The binder covers a largely β-sheet face of its target, a member of the cold-shock DNA-binding protein family. Exposed phenylalanines and a histidine make up the middle of this surface, while lysines and other polar residues line the rim. The family typically uses this aromatic face to hold single-stranded nucleic acids.

Target sequence: MPTGTVKFFNDDKGFGFITPENGGTDVFVHVSALQRGGSLREGDKVSYELGQDRKTGKSKAENVSVL

The starting design, a helical minibinder of 93 residues: SSSSSEAEAELAERATKLLEKAKGMSEKEKKEMEELIKKLGLPPKSASFAGLVQLPKEKLEEVIKEAEKRGMKELADFARKVRDTMEAAEKIG

Here is the predicted structure of the unmutated complex.
């Protein structure tokens, strides 16, 4: 179960990045991926699933929940 | 309407490329960005991809214009791509 800390999240634009707890490349997150809606804040601890965009193959966060 | 997953994928790709570009900036490029941000009276943390994304549209345009005025072509390109990424984000919703 991947977890991380929100690096930043822009409420107006609806996206940000998560720094994985175990290291590695920062993960893109869109507001549409939040399980309960709302927004994120820099420093929030989150759990997420690592998904891939079928078109580009790039990783993104899915089913994101604030811990 | 167009698929939001396609627009989101474009946003993700653009934002990820810019984050990686920012990580690859030399110390000289970072100092140039910091100096420009300071000149414009913006918070020092704005001298980063994350910081530029947080700027109001008008302030981001000021960064672009000042970078162009100073002949900082790479910084101007970077800031324009941040603006393009913000436009991609606006297409979603």
């Amino acid at each position: 179960m991947p977890t991380g800390t929100v690096k930043f999240f822009n409420d107006d634009k609806g996206f940000g990045f998560i720094t994985p707890e175990n290291g590695g490349t920062d993960v893109f997150v869109h507001v549409s991926a939040l399980q309960r809606g709302g927004s994120l804040r820099e420093g929030d601890k989150v759990s997420y699933e690592l998904g891939q965009d079928r078109k580009t193959g790039k990783s993104k966060a899915e089913n994101v929940s604030v811990l | 309407s167009s698929s939001s997953s396609e627009a989101e994928a474009e946003l993700a790709e653009r934002a990820t490329k810019l984050l990686e570009k920012a990580k690859g900036m030399s110390e000289k490029e970072k100092k140039e960005m910091e100096e420009l941000i300071k000149k414009l009276g913006l918070p020092p943390k704005s001298a980063s991809f994350a910081g530029l994304v947080q700027l109001p549209k008008e302030k981001l345009e000021e960064v672009i214009k000042e970078a162009e005025k100073r002949g900082m072509k790479e910084l101007a390109d970077f800031a324009r791509k941040v603006r393009d990424t913000m436009e991609a984000a606006e297409k979603i919703g």

Every structure and binding outcome here is a computer prediction rather than a measurement. Each round makes its mutations in the binder that is the running best.

## Round 1: E90D and I92V

Relative to the starting design, E90D with I92V is predicted to bind better. Both shorten side chains on helix 5. Asp90 keeps the salt bridge to the target's Lys13 and now also rests against it, while Val92 still meets the target's His30. The shorter acid may hold the lysine more snugly, though the two effects cannot be separated. Both carry forward.

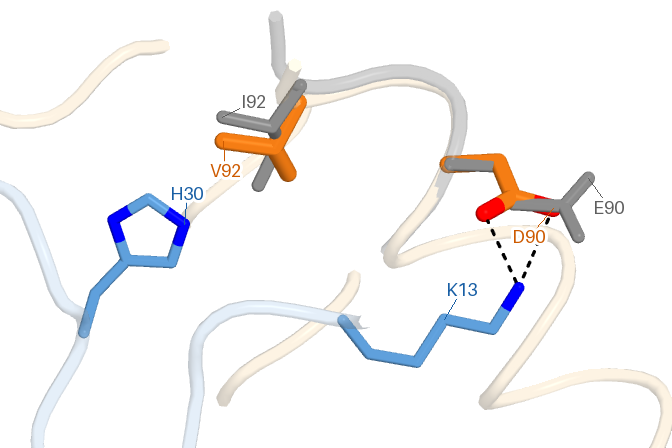
E90D and I92V beside the target's Lys13 and His30, with old side chains gray, new ones orange and target residues blue. In every panel, a dashed line is a polar contact in that particular model; some don't hold up in repeat predictions, and the text doesn't count them.

## Round 2: L11F and A12F

For predicted binding, L11F with A12F is strongly detrimental. On helix 1, Phe11 retains leucine's contacts with the target's Phe15 and Phe28, and Phe12 reaches beyond Phe28 to the target's Lys58. Helix 5 loses some packing, suggesting that the added rings disturb how the binder sits. Neither is kept.

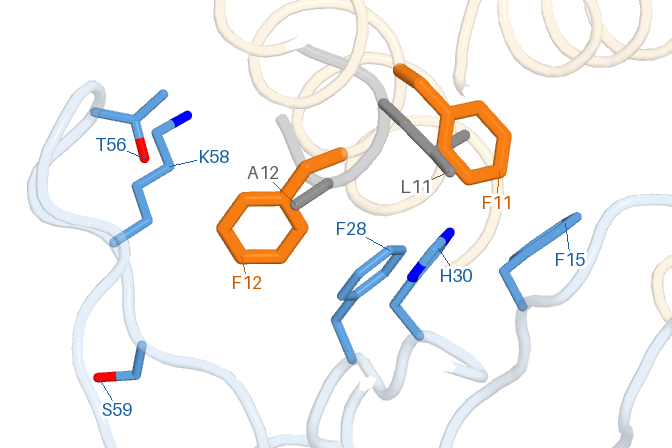
L11F and A12F near the target's Phe15, Phe28 and Lys58.

## Round 3: A9K and A89E

Checked in silico, A9K with A89E looks like a major downgrade and is dropped. The binder's Ala9 only grazes the target's Asp53, whereas its Ala89 nestles against the target's Lys13 and Phe15. The variant cannot be placed reliably, so its contacts are unknown. Forcing a charge against a phenylalanine is one possible cause.

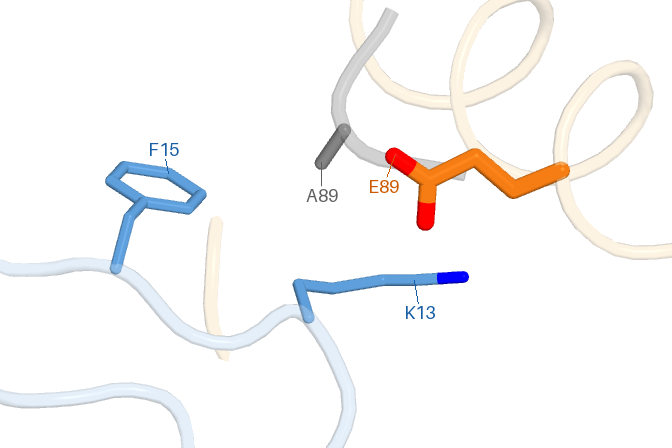
A89E, overlaid on the earlier design's pose, with the target's Lys13 and Phe15.

## Round 4: A50V and A89V

A50V with A89V is expected to bind far worse than the running best. Val50, on helix 3, adds the target's Lys7 to an existing Phe8 contact, and Val89 keeps alanine's partners. However, the binder's Ala15 loses the target's Phe15, and its Gln54 loses a hydrogen bond. The extra bulk may prop the surfaces apart, and both alanines stay.

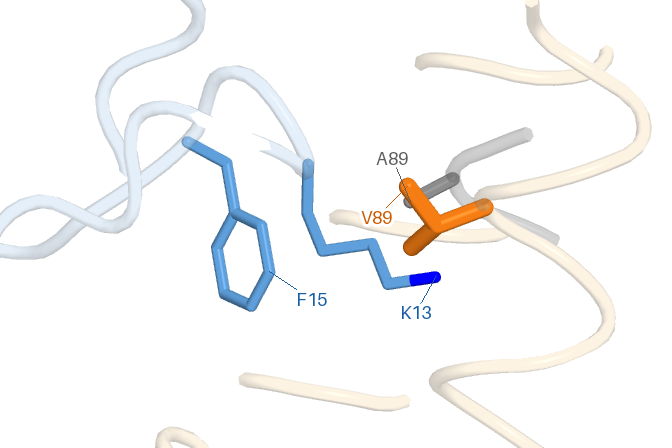
A89V beside the target's Lys13 and Phe15.

## Round 5: E6L and A15L

The modelled effect of E6L with A15L is very harmful, and both are discarded. Leu6 gives up a salt bridge to the target's Lys55. Leu15 touches the same target rings as alanine: Phe15, Phe17 and Phe28. Since a methyl group already reaches them all, leucine may simply crowd the site.

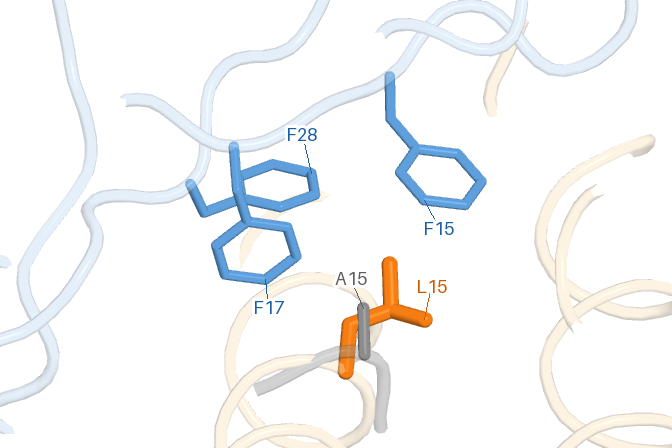
A15L among the target's Phe15, Phe17 and Phe28.

## Round 6: L19Y and Q54T

In the prediction, L19Y with Q54T looks like a wash. Tyr19, on helix 1, trades the target's Lys7 for Phe8 and hydrogen-bonds to its Asp26. Thr54, on helix 3, loses glutamine's hydrogen bonds to the target's Asn10 and Phe9 backbone. Gains and losses may cancel, and the running best stands.

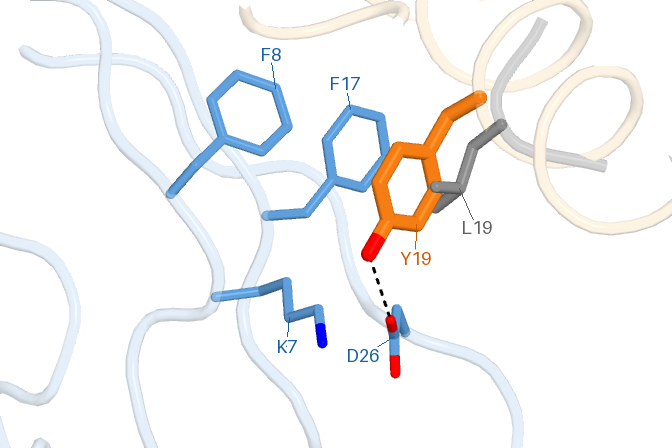
L19Y with the target's Lys7, Phe8, Phe17 and Asp26.

## Round 7: A15V and V92E

Compared with the running best, A15V with V92E is predicted to bind far worse. Val15 loses alanine's contact with the target's Phe28, and Glu92 lets go of the target's His30. A branched side chain may fit poorly among the central rings, but the lost histidine packing could matter too. Both are set aside.

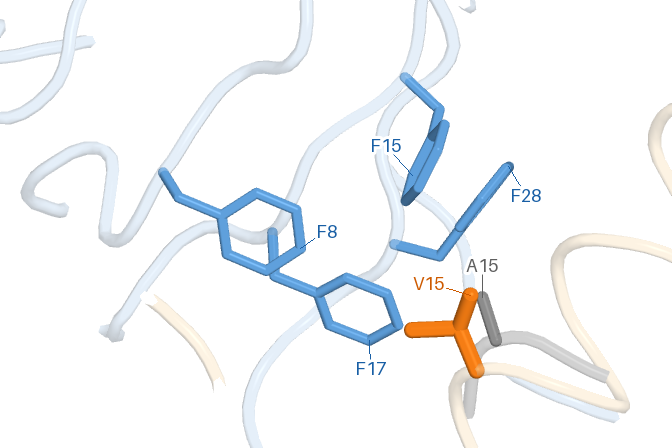
A15V with the target's Phe8, Phe15, Phe17 and Phe28.

## Round 8: E6Q and F49L

For computed binding, E6Q with F49L is roughly neutral and is not adopted. Gln6 forfeits the salt bridge to the target's Lys55, and Leu49, on helix 3, loses the packing against the target's Phe8. Neither contact appears essential in this design.

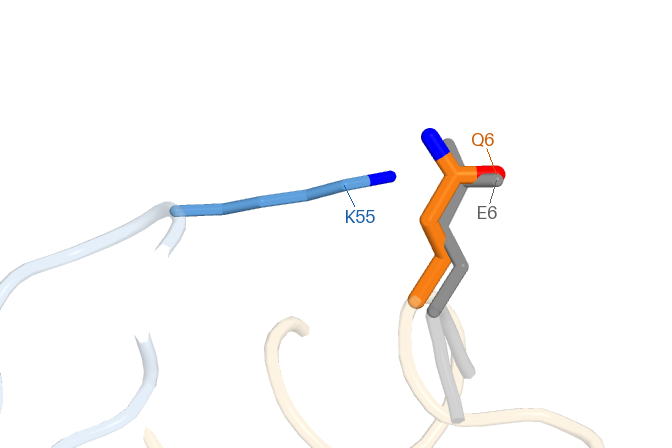
E6Q beside the target's Lys55.

## Round 9: L19N and A50G

Modelled together, L19N and A50G look like an upgrade. Where leucine merely leans on the target's Lys7 and Asp26, Asn19 hydrogen-bonds to both and still touches the target's Phe17. An amide plausibly suits this border between rings and charges. Gly50 all but leaves the target's Phe8, yet the binder's Val53 regains packing with the target's Asn10 and Phe15, perhaps because helix 3 can settle closer. Both join the running best.

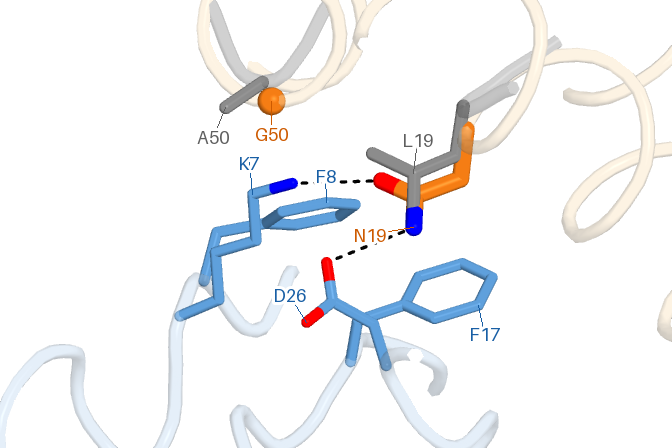
L19N and A50G with the target's Lys7, Phe8, Phe17 and Asp26.

## Round 10: E6T and T85I

E6T with T85I is expected to bind worse than the running best, so neither stays. The binder's Glu6 has no stable partner at this stage, and Thr6 only brushes the target's Lys55. On helix 5, Ile85 firms up a faint contact with the target's Phe15 while neighbouring Met86 loses that ring. These contacts do not clearly explain the decline.

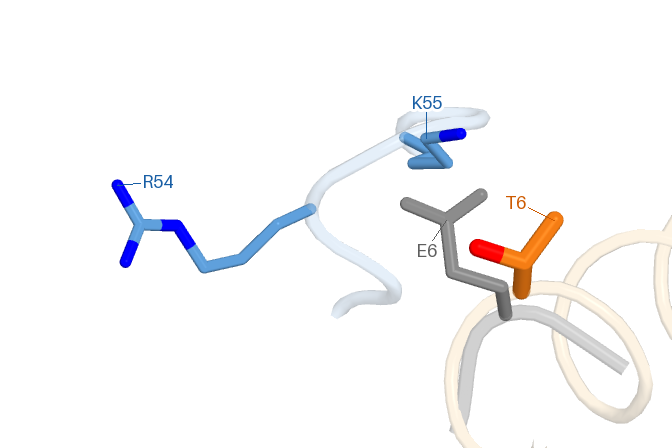
E6T near the target's Arg54 and Lys55.

## Round 11: A15V and G50F

A15V with G50F is highly detrimental to predicted binding and is rejected. Val15 keeps alanine's partners this time. Phe50 spreads over the target's Lys7, Phe8 and Phe17, apparently displacing its own neighbours: the binder's Phe49 loses both rings, and Asn19 loses its hydrogen bond to that lysine.

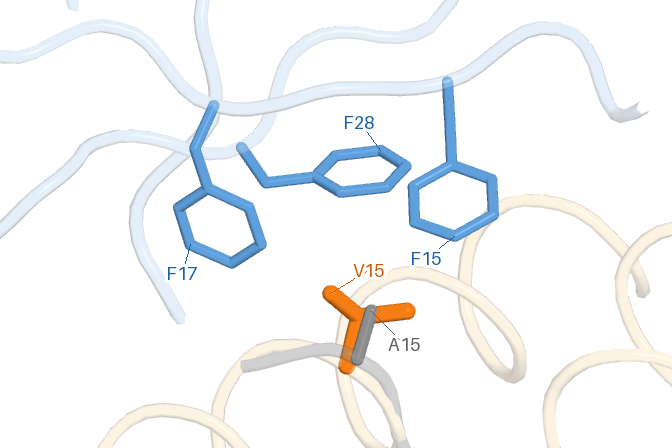
A15V among the target's Phe15, Phe17 and Phe28.

## Round 12: K23Q and G50I

In silico, K23Q with G50I looks like a downgrade. Gln23, on helix 1, turns a salt bridge with the target's Asp26 into a hydrogen bond. Ile50 reaches the target's Lys7 and Phe8, but the binder's Phe49 and Val53 lose packing, again suggesting that bulk here unseats helix 3. The running best is unchanged.

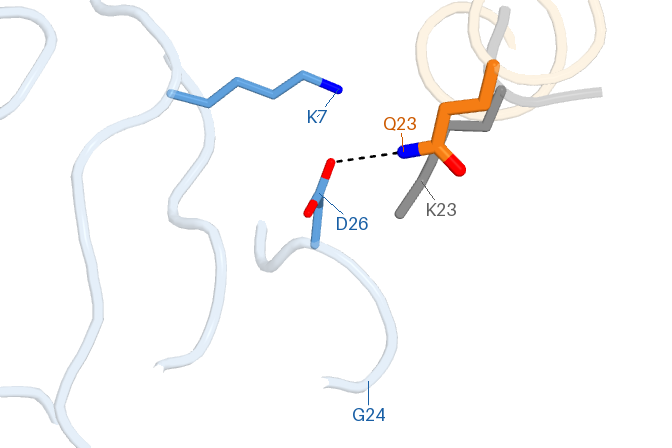
K23Q near the target's Lys7, Gly24 and Asp26.

## Round 13: E10Q, A15L and M86R

Against the running best, the combination of E10Q, A15L and M86R is computed to bind far worse and is dropped. Binder position 10 has no lasting contact either way, and Leu15 keeps the same rings. Arg86 loses methionine's contact with the target's Phe15 and puts a positive charge by its Lys13. The binder's Leu11 also loses that phenylalanine, so crowding and repulsion may both contribute.

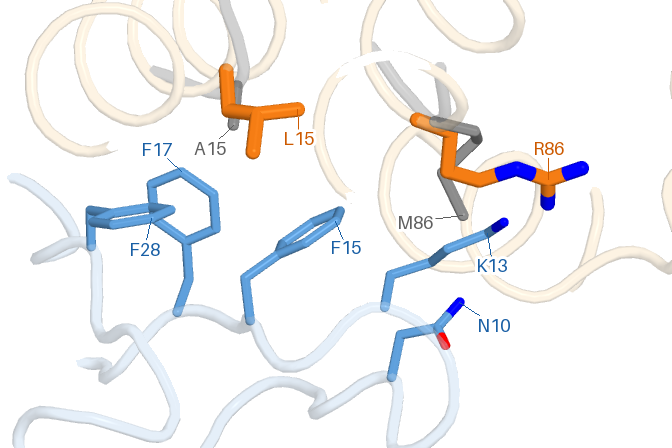
A15L and M86R with the target's Lys13, Phe15, Phe17 and Phe28.

## Round 14: A12I and Q54M

For predicted binding, A12I with Q54M is beneficial. The binder's Ala12 touches only the target's Phe28, whereas Ile12 also reaches its Asp53, Lys58 and Lys60, probably filling spare room along the lysines' hydrocarbon stems. Met54 lies against the target's Phe9 and Asn10 without glutamine's hydrogen bonds, which thus seem dispensable. Both carry forward.

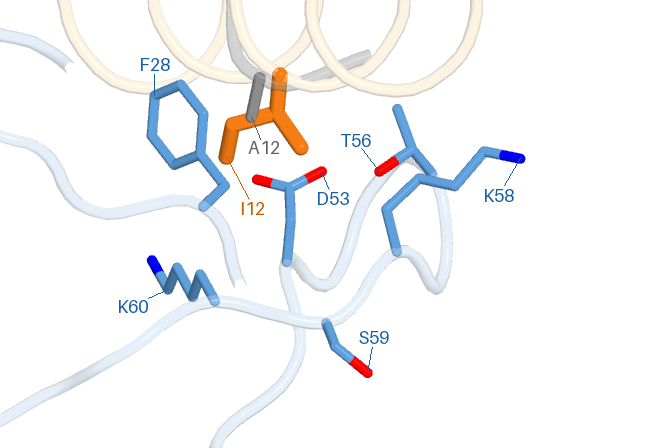
A12I with the target's Phe28, Asp53, Lys58 and Lys60.

## Round 15: F49M and D90E

F49M with D90E looks like a step down in the prediction, and neither is retained. Met49 holds the target's Phe8 but loses Phe17, while Glu90 makes the same contacts as aspartate with the target's Lys13. Lost ring packing is a plausible cause, though this also undoes part of round 1.

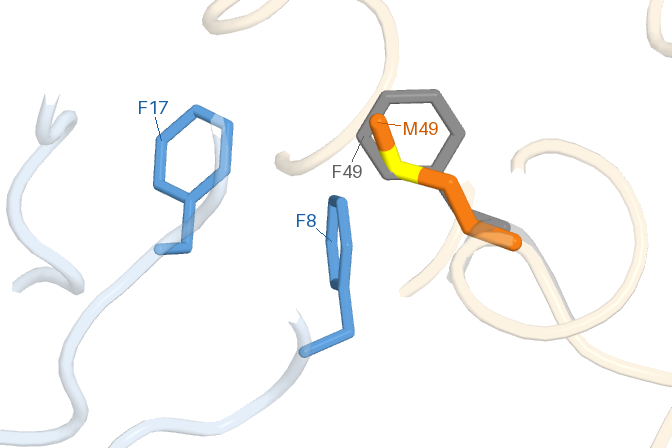
F49M beside the target's Phe8 and Phe17.

## Round 16: E8V and M54G

Relative to the running best, E8V with M54G is predicted to bind far worse. Val8, on helix 1, loses the salt bridge to the target's Lys60 and finds no replacement. Gly54 gives up the packing against the target's Phe9 and Asn10 and may also loosen its helix. Both are discarded.

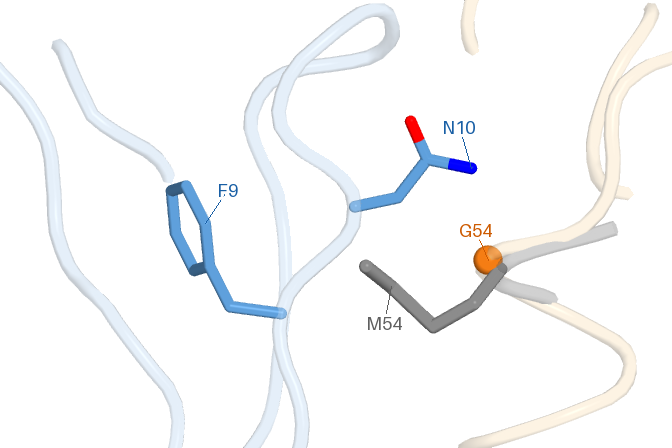
M54G beside the target's Phe9 and Asn10.

## Round 17: I12Y and K23V

The computed effect of I12Y with K23V is detrimental, so the running best stands. Tyr12 keeps isoleucine's partners and adds hydrogen bonds to the target backbone at Lys58 and Ser59. Val23 abandons the salt bridge to the target's Asp26. That loss, or the cost of fitting a ring, may outweigh the new bonds.

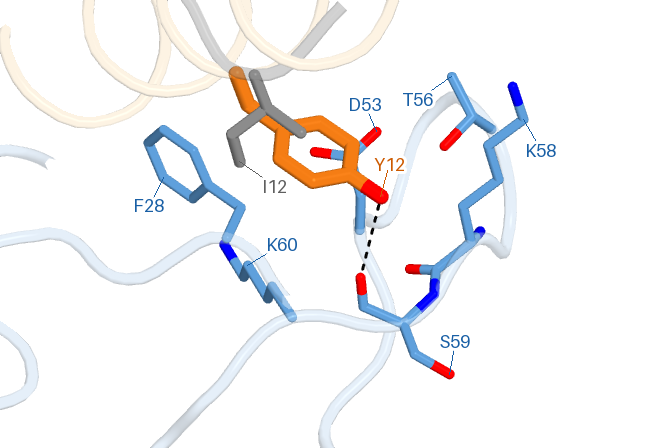
I12Y with the target's Phe28, Asp53, Lys58, Ser59 and Lys60.

## Round 18: S5E, E8L and K23E

Checked computationally, S5E, E8L and K23E together look like an upgrade, and all are kept. The binder's Ser5 hardly meets the target's Lys55, while Glu5 forms a salt bridge with its Arg54. Leu8 exchanges the bridge to the target's Lys60 for packing against its Phe28 and His30. Glu23 switches to the target's Lys7, although its former partner, Asp26, is now a nearby like charge. The gains apparently outweigh that repulsion.

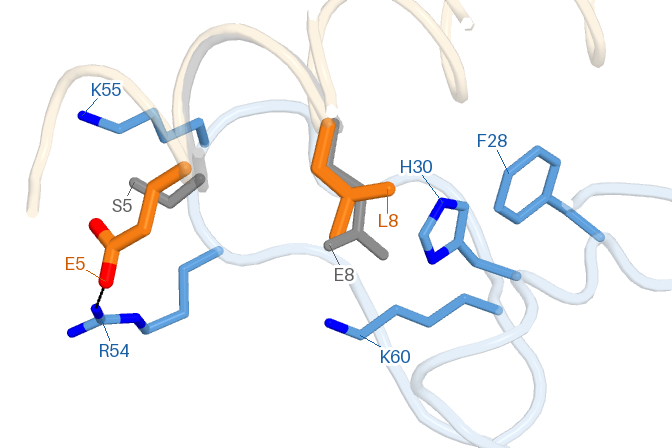
E8L and S5E with the target's Phe28, His30, Arg54, Lys55 and Lys60.

## What this target wants

The round 18 design is the best overall, with a confidently modelled interface and far better predicted binding than the start.

Final sequence: SSSSEEALAELIERATKLNEKAEGMSEKEKKEMEELIKKLGLPPKSASFGGLVMLPKEKLEEVIKEAEKRGMKELADFARKVRDTMEAADKVG

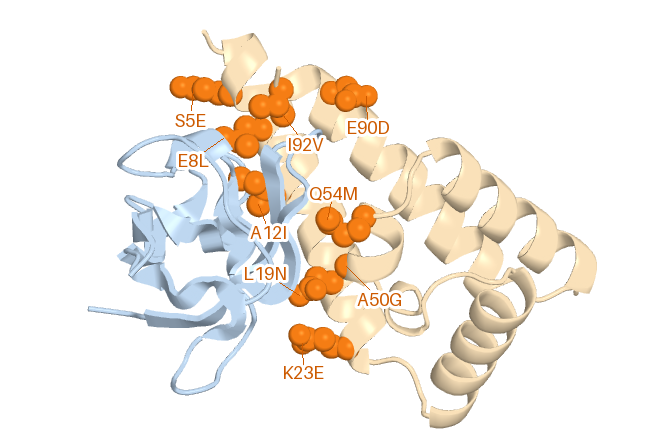
The final complex, with the target pale blue, the binder pale orange and side chains that differ from the start as orange spheres.

Because mutations always come in groups here, preferences at single positions are inferences. The predictions favor a mostly aliphatic cover for the target's aromatic face. The binder's Leu8, Leu11 and Ile12 surround the target's Phe28; its Val53, Met86 and Ala89 meet the target's Phe15; and its Val92 touches the target's His30. The binder's Phe49 and Met54 extend this cover along helix 3, though leucine at 49 is tolerated in an earlier design.

Where the helices lie close to the target, the predictions favor small binder residues: alanine at 15 and 89, and glycine at 50. At the rim they favor polar partners, with binder Asn19 between the target's Lys7 and Asp26, and acids at binder positions 5, 23 and 90 facing the target's Arg54, Lys7 and Lys13, respectively.

The main thing to avoid is misplaced bulk. Every variant with something larger than alanine at binder position 15, 50 or 89, or with an aromatic ring at 12, is predicted to bind worse. So are those that give up packing for a charge at 86 or 92, or for glycine at 54.